# Editing a nanobody against cytochrome c

Target, cytochrome c from Pseudomonadota: MNKKIVLLLLLLMVSMPHAESDIDHESAIGSQLPNHIRSLLIEEMQAITTSMDVIFRALVAGEHDQVVPQAQAIHDSFIMAQKMTEADSKTLEEVLPEEFIKRDQAFHHLSAELAEAARNKDQAKQFKLYQDMQQACLACHQKHALDRFPNLKSESIGE

Starting nanobody, numbered sequentially: QVQLVESGGGLVQAGDSLRLACAASGITRLIQSMGWFRQAPGKEREYIARIEWYLGIAYYADSVKGRYTISRDNAKNTAYLQMNSLKPEDTANYYCAAEMPYGSRGPAGPADYWGQGTQVTVSS

Co-folded model of the target and the binder:
Amino acid sequence: MNKKIVLLLLLLMVSMPHAESDIDHESAIGSQLPNHIRSLLIEEMQAITTSMDVIFRALVAGEHDQVVPQAQAIHDSFIMAQKMTEADSKTLEEVLPEEFIKRDQAFHHLSAELAEAARNKDQAKQFKLYQDMQQACLACHQKHALDRFPNLKSESIGE
Amino acid sequence: QVQLVESGGGLVQAGDSLRLACAASGITRLIQSMGWFRQAPGKEREYIARIEWYLGIAYYADSVKGRYTISRDNAKNTAYLQMNSLKPEDTANYYCAAEMPYGSRGPAGPADYWGQGTQVTVSS
């Protein structure tokens, strides 16, 4: 086969990565946000991850008093609560799908329950709530952040 | 950002029932929860009840469990407090409060937005 024809065929074969290039607006919510708000969301996710790591270590060591402030901080929000303006909040209300808002509220509720379970020193309940929080992270990313986490597409997870 | 307007207060007799309403306007889709506090003359403000806005899960202070019911109507952006078997010690100014997901302070903590209050007076 002519080398020019092979190069052309290779260029055509690479012209369009397929499977996930047509992610709908709800599956890529971060890309629907103004850059400033998207940056705040990313910072919030990083802070949540740090707190989840501390909570894991505290849970396996039975250190309930360390779980309380971390779970409370996740519930209270780290970055977005301190830095969002009224205009940013209005933009979020207009952009965010109803299901995203529902998932966010459910996650904050789980974190409040974890803080309460830790105050009560209920180890078994803390482990269950931590697992529920991990599952909530995956479900939200699978639904709304496939552009950032493409390996979470349904056919990758359990089809 | 969120405005809260209470209604339904008034003068009632002991044993009566009363229903308070709190209508929310503004950035209402982001509300995490709505709730009620009360303040009797000469006393500190007391947490009464809270309802998760989307989840609908209700929480109550021990002082009112079994007598008060909190509910909400998503279509009207309104929370309700049904108060049954009212006693003179329930006399207070009742405040509606709203909690935002990014500024939440927990079930009994300070809220992000407050109404002006509605007076409930229970005579014997």

All structures and binding outcomes here come from computation, not measurement.

## CDR1 and its neighbouring loops

Round one puts asparagine in place of Thr28 and phenylalanine in place of Leu30, and predicted affinity drops. In the starting design, our first incumbent, Thr28 hydrogen-bonds through its backbone to target Glu93, while Leu30 rests against target Ser89, Glu93 and Ile101. The variant has no reliable pose, so ring crowding is only a guess.

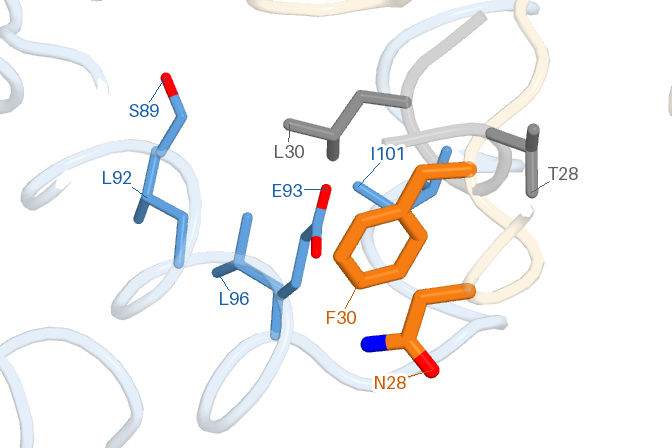
Asn28 and Phe30 near target Ser89, Glu93 and Ile101, with old side chains gray, new ones orange and target residues blue. Here and below, any dashes link polar atoms that lie close in one sampled model; only those that persist from model to model count as bonds in the text.

In round two, lysine in place of Gly26 with methionine in place of Leu55 weakens predicted binding. Gly26 only grazes target Glu93, whereas CDR2's Leu55 lies against target Ala106 and His109. No trustworthy complex emerges to show which edit matters.

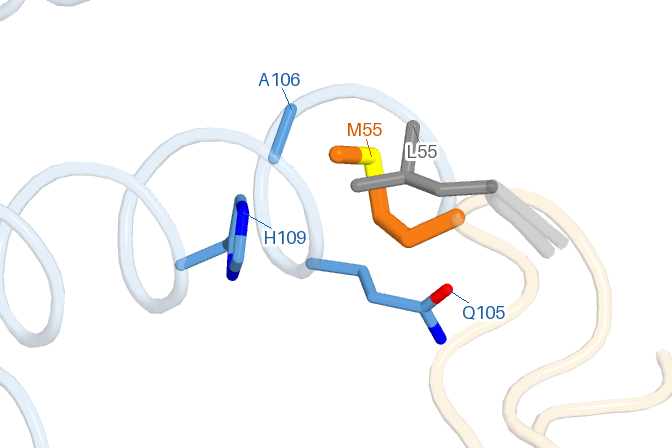
Methionine at 55 beside target Gln105, Ala106 and His109.

Round three's variant, with tryptophan in place of Gln32 and serine in place of CDR3's Gly103, is predicted to bind more strongly than the incumbent. Gln32 contacts only target Gln105. Trp32 hydrogen-bonds to that residue through its backbone and spreads across target Ile101, Asp104, Gln105 and His108, while position 103 stays marginal. The broad ring plausibly covers more of the helix, but the pose also shifts, drawing CDR2 onto Gln105 and the binder's Ile27 off the target. Both edits carry forward.

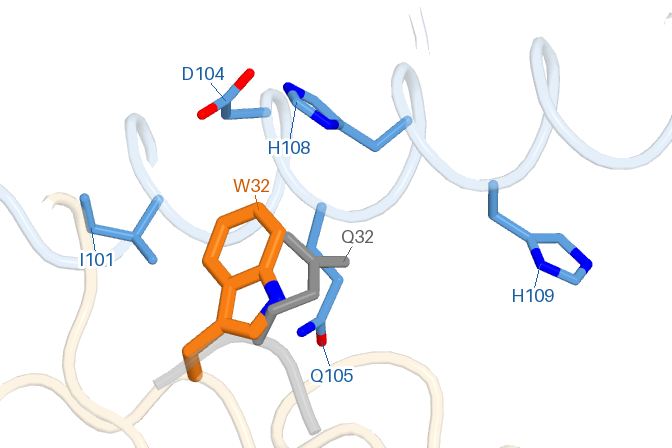
Tryptophan at 32 with target Ile101, Asp104, Gln105 and His108.

## CDR3 and CDR2 along the target helices

When round four introduces valine in place of both Tyr102 and Gly106, predicted binding declines sharply. The incumbent's Tyr102 nestles among target Met84, Leu92, Leu96, Phe100 and Ile101 and hydrogen-bonds to target Asp104. Gly106 just brushes target Ala81. The variant has no dependable pose, but valine is probably too short for that hydrophobic patch.

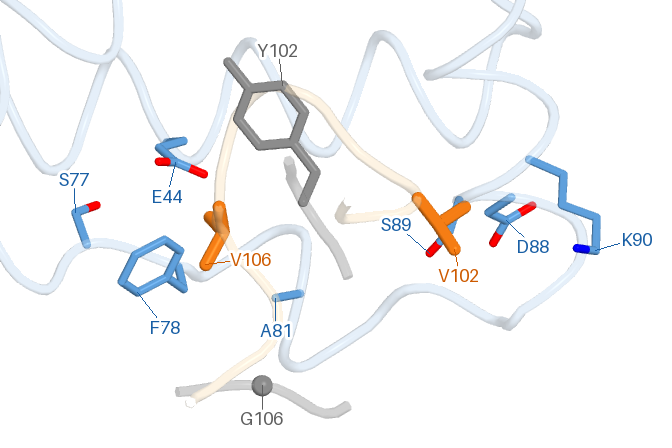
Val102 and Val106 laid onto the earlier pose, near target Phe78, Ala81 and Ser89.

As far as predicted binding goes, round five's methionine in place of Glu52 and histidine in place of Tyr102 are very detrimental. Glu52 normally leans on target Gln105, and the new complex is too uncertain to read. Histidine is aromatic, but its smaller, more polar ring may suit Tyr102's greasy surroundings poorly.

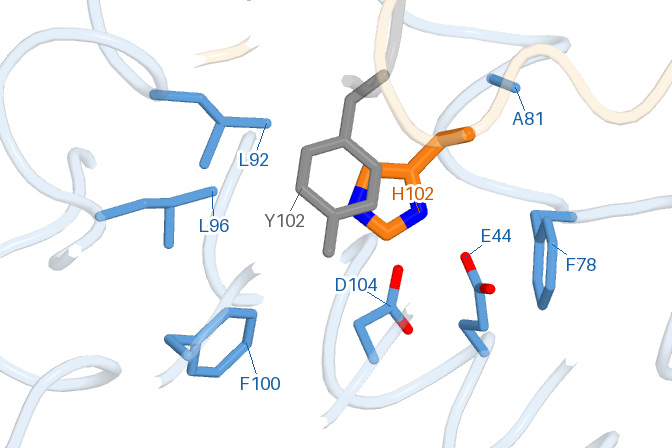
Histidine at 102 with target Leu92, Leu96, Phe100 and Asp104.

Predicted affinity after round six, with leucine in place of Ser103 and methionine in place of Pro107, is essentially unchanged. Leu103 gains packing against target Glu86 and Ser89, but Met107 gives up proline's contact with target Phe78, and Tyr102 loses its backbone hydrogen bond to Ser89. Gains and losses may cancel, and the incumbent stays.

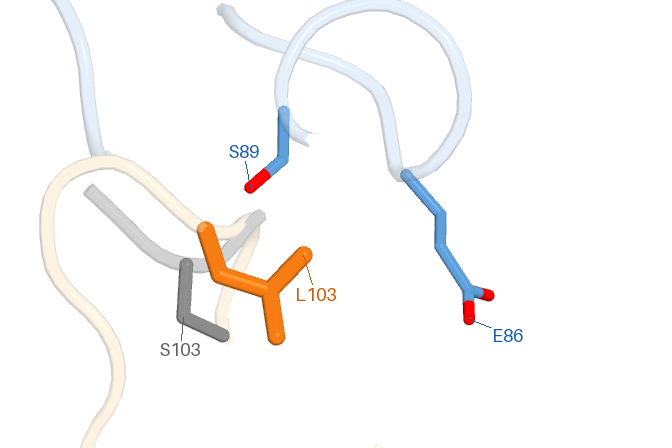
Leucine at 103 beside target Glu86 and Ser89.

In round seven, serine in place of Leu55 with glutamine in place of Ile57 leaves predicted binding about level. Both positions still touch target His109. Ser55 sheds leucine's packing on target Gln105 and Ala106 but keeps the backbone hydrogen bond to Gln105, suggesting that this edge needs no hydrophobic side chains. Neither edit is kept.

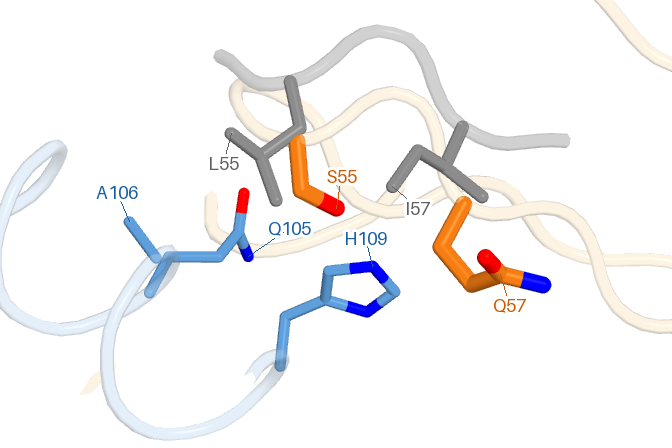
Ser55 and Gln57 near target Gln105, Ala106 and His109.

Round eight's variant, with threonine in place of Arg29 and histidine in place of Leu55, is expected to bind far more weakly. The incumbent's Arg29 hydrogen-bonds to the backbone of target Glu93, which threonine may be too short to reach. Without a convincing pose, though, a ring at 55 is equally suspect.

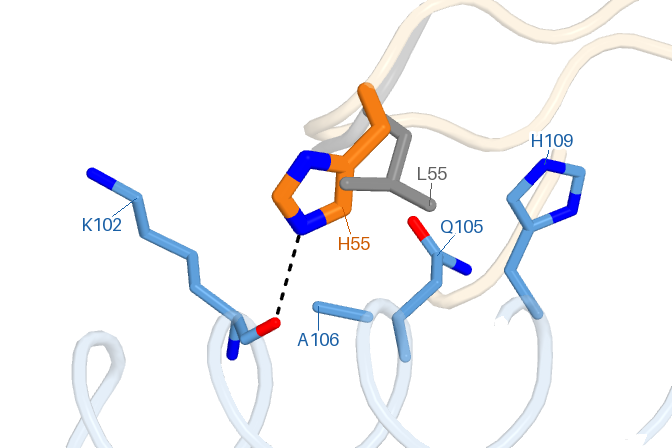
Histidine at 55 near target Gln105, Ala106 and His109.

When round nine brings in arginine in place of Tyr102 and valine in place of Ser103, predicted binding falls steeply. Ser103 hardly meets the target, and no credible pose survives. My inference is that a charged group fits badly in Tyr102's hydrophobic patch, even with target Asp104 nearby.

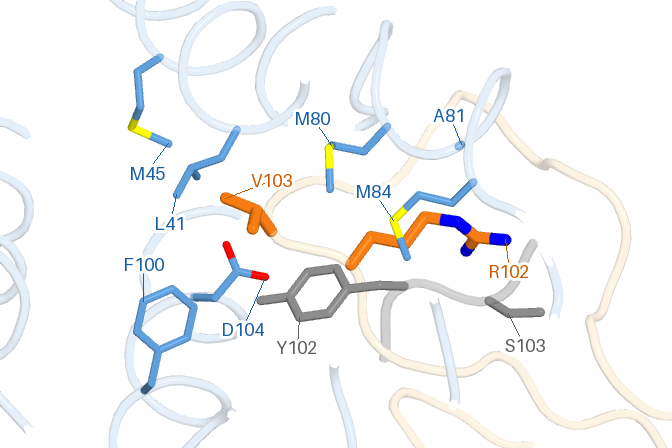
Arg102 and Val103 near target Met84, Phe100 and Asp104.

## The Met84 to Glu93 stretch and the Gln105 helix

For predicted binding, round ten's leucine in place of Ile27 and proline in place of the binder's Ser104 are strongly beneficial. Ile27 has no lasting contact, whereas Leu27 settles against target Ser89, Lys90 and Glu93. Ser104 touches target Thr85 and hydrogen-bonds through its backbone to Ser89; Pro104 trades that bond for packing along target Met84, Thr85 and Glu86. Leucine's shape may reach better, and proline may stiffen CDR3. Both join the incumbent.

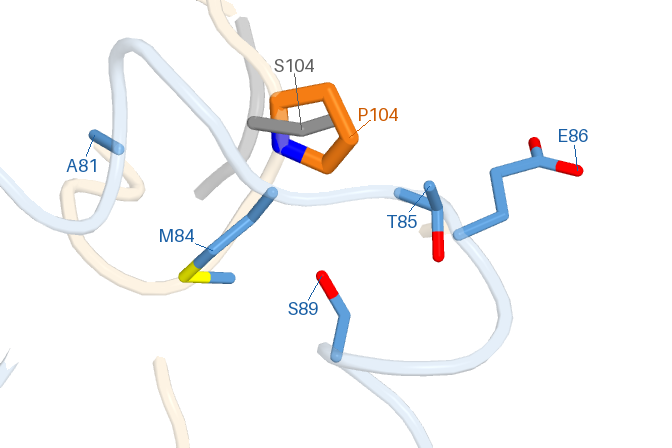
Proline at 104 beside target Met84, Thr85 and Glu86.

Predicted affinity after round eleven, with phenylalanine in place of both Leu55 and Ser103, is greatly reduced. Phe55 keeps most of leucine's contacts and Phe103 gains packing on target Glu86 and Ser89, yet the binder's Leu27 loses Ser89 and Lys90. Added bulk may displace CDR1, though these contacts hardly explain so large a drop.

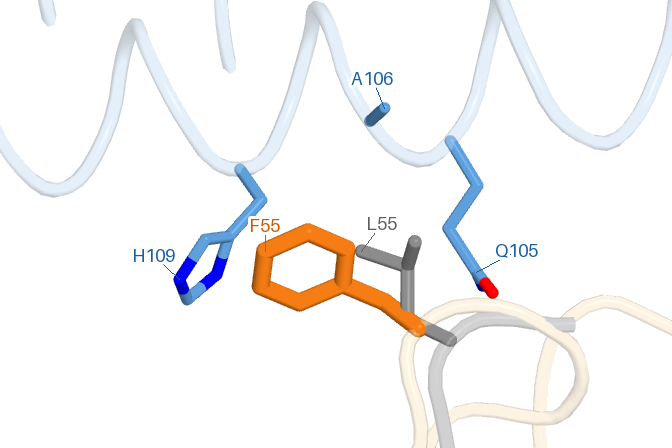
Phenylalanine at 55 with target Gln105, Ala106 and His109.

In round twelve, phenylalanine in place of Tyr54 with leucine in place of Tyr102 severely weakens predicted binding. Tyr54 lies over target Glu98, Ile101 and Lys102, and the variant cannot be placed reliably. Both edits remove a hydroxyl, and leucine cannot supply Tyr102's side-chain hydrogen bonding near target Asp104, so hydrophobicity alone may be insufficient.

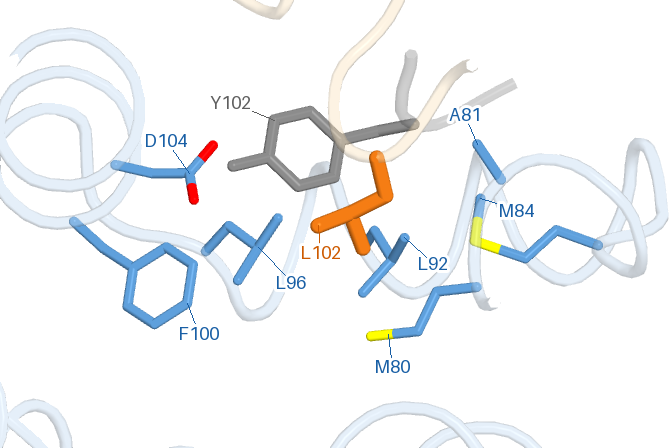
Leucine at 102 among target Met84, Leu92, Phe100 and Asp104.

## Charged and polar contacts across the loops

Round thirteen's variant, with lysine in place of Arg29 and arginine in place of Pro101, is predicted to bind more tightly. Lys29 loses arginine's salt bridge to target Glu93 but hydrogen-bonds to the backbones of target Glu93 and Leu96. Where Pro101 merely touches target Phe78, Arg101 forms salt bridges with target Glu44 and Asp104 and hydrogen-bonds to target His108 and the Ser77 backbone. A long cation suits this acidic spot, although neither edit is tested alone. Both are kept.

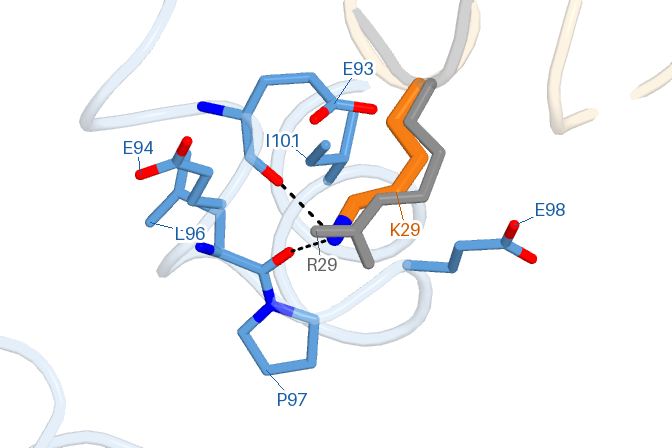
Lysine at 29 near target Glu93, Leu96 and Glu98.

When round fourteen introduces asparagine in place of both Arg101 and Arg105, predicted binding collapses, leaving no reliable pose. Short, neutral asparagine cannot reproduce Arg101's salt bridges, which is the likelier cause. Arg105 also packs against target Ala81 and shares a backbone hydrogen bond with it, so it may contribute.

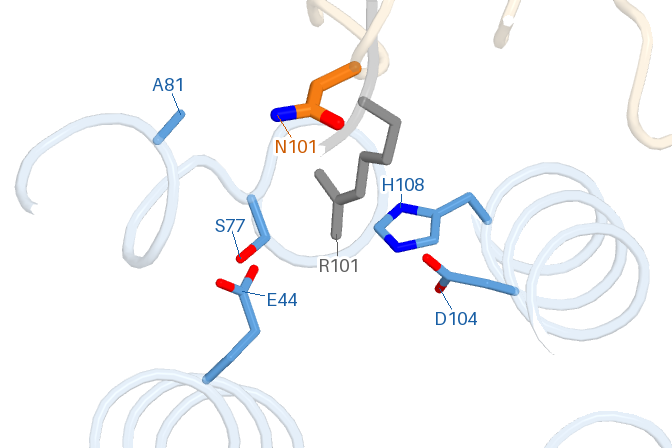
Asparagine at 101 laid onto the earlier pose, near target Glu44, Asp104 and His108.

As for predicted binding, round fifteen's glutamine in place of Trp32 and serine in place of Pro104 are highly detrimental. Both restore starting residues. Gln32 keeps the backbone hydrogen bond to target Gln105 but none of tryptophan's packing, and the binder's Ser104 misses target Glu86. This supports the value of the replaced pair without apportioning it.

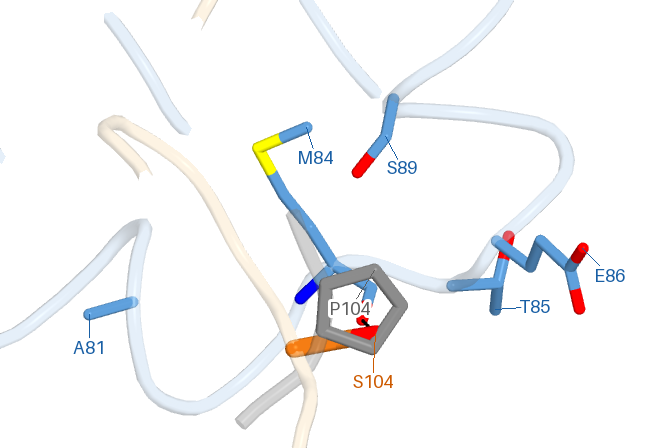
Serine at 104 beside target Met84, Thr85 and Glu86.

Predicted affinity after round sixteen, with glycine in place of Glu52 and isoleucine in place of Tyr54, is much lower. The variant's placement is unreliable. Glycine has no side chain to lay against target Gln105 and may loosen CDR2, while isoleucine probably cannot span target Glu98, Ile101 and Lys102 as tyrosine does.

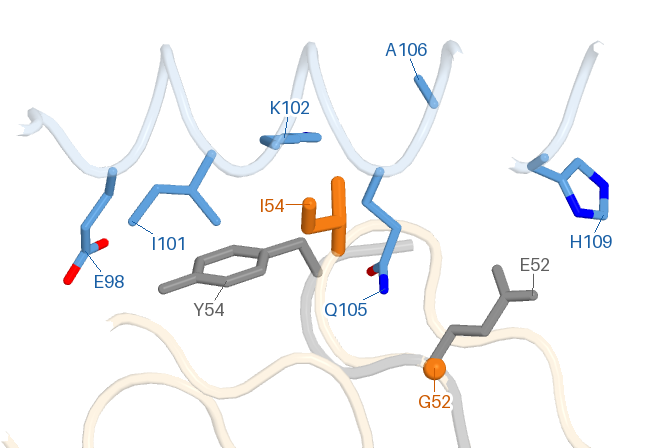
Gly52 and Ile54 laid onto the earlier pose, near target Glu98, Lys102 and Gln105.

In round seventeen, lysine in place of Leu27 with arginine in place of Lys29 greatly weakens predicted binding. Lys27 gains a salt bridge to target Glu86 and a hydrogen bond to target Ser89, but stops packing on Ser89 and Lys90. Arg29 retains the hydrogen bonds to the target backbone while losing packing on target Glu93 and Glu98. An exposed salt bridge apparently fails to repay the lost fit.

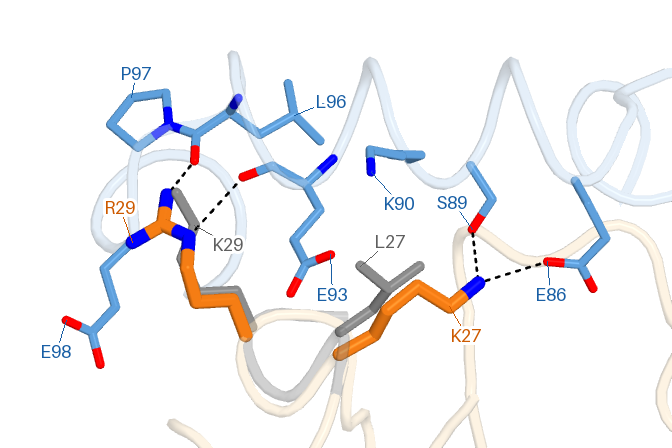
Lys27 and Arg29 near target Glu86, Ser89, Glu93 and Glu98.

## What the target wants

The best design is round thirteen's, carrying Leu27, Lys29, Trp32, Arg101, Ser103 and Pro104. Its interface is modelled with confidence, and it is predicted to bind far better than the start.

Final sequence: QVQLVESGGGLVQAGDSLRLACAASGLTKLIWSMGWFRQAPGKEREYIARIEWYLGIAYYADSVKGRYTISRDNAKNTAYLQMNSLKPEDTANYYCAAEMRYSPRGPAGPADYWGQGTQVTVSS

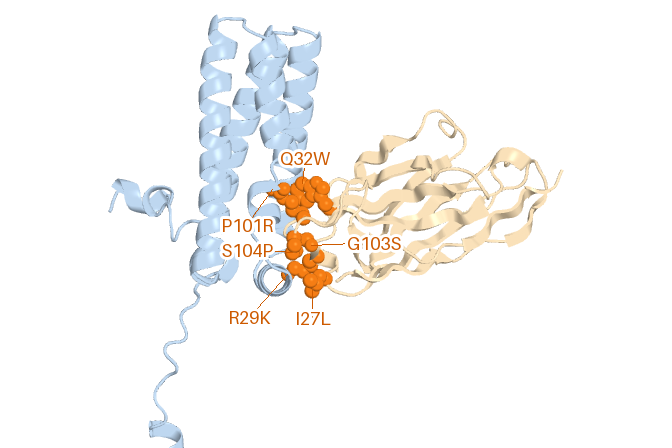
The final complex, target pale blue and binder pale orange, with side chains changed from the start as orange spheres.

Every edit comes paired, so single-position preferences are inferences. In CDR3, the predictions favor tyrosine at 102 against the hydrophobic patch around target Leu92 and Leu96, arginine at 101 bridging target Glu44 and Asp104, and proline at 104 along target Met84 to Glu86. In CDR1, they favor leucines at 27 and 30 and lysine at 29 around target Glu93, with tryptophan at 32 over target Gln105 and His108. In CDR2, they favor keeping Glu52 and Tyr54, along with the loop's backbone hydrogen bonds to target Gln105.

The binder's positions 55, 57, 103 and 107 appear to tolerate some change. The predictions argue against replacing Tyr102, shortening Arg101, putting rings at 55, and trading close CDR1 packing for an exposed charge.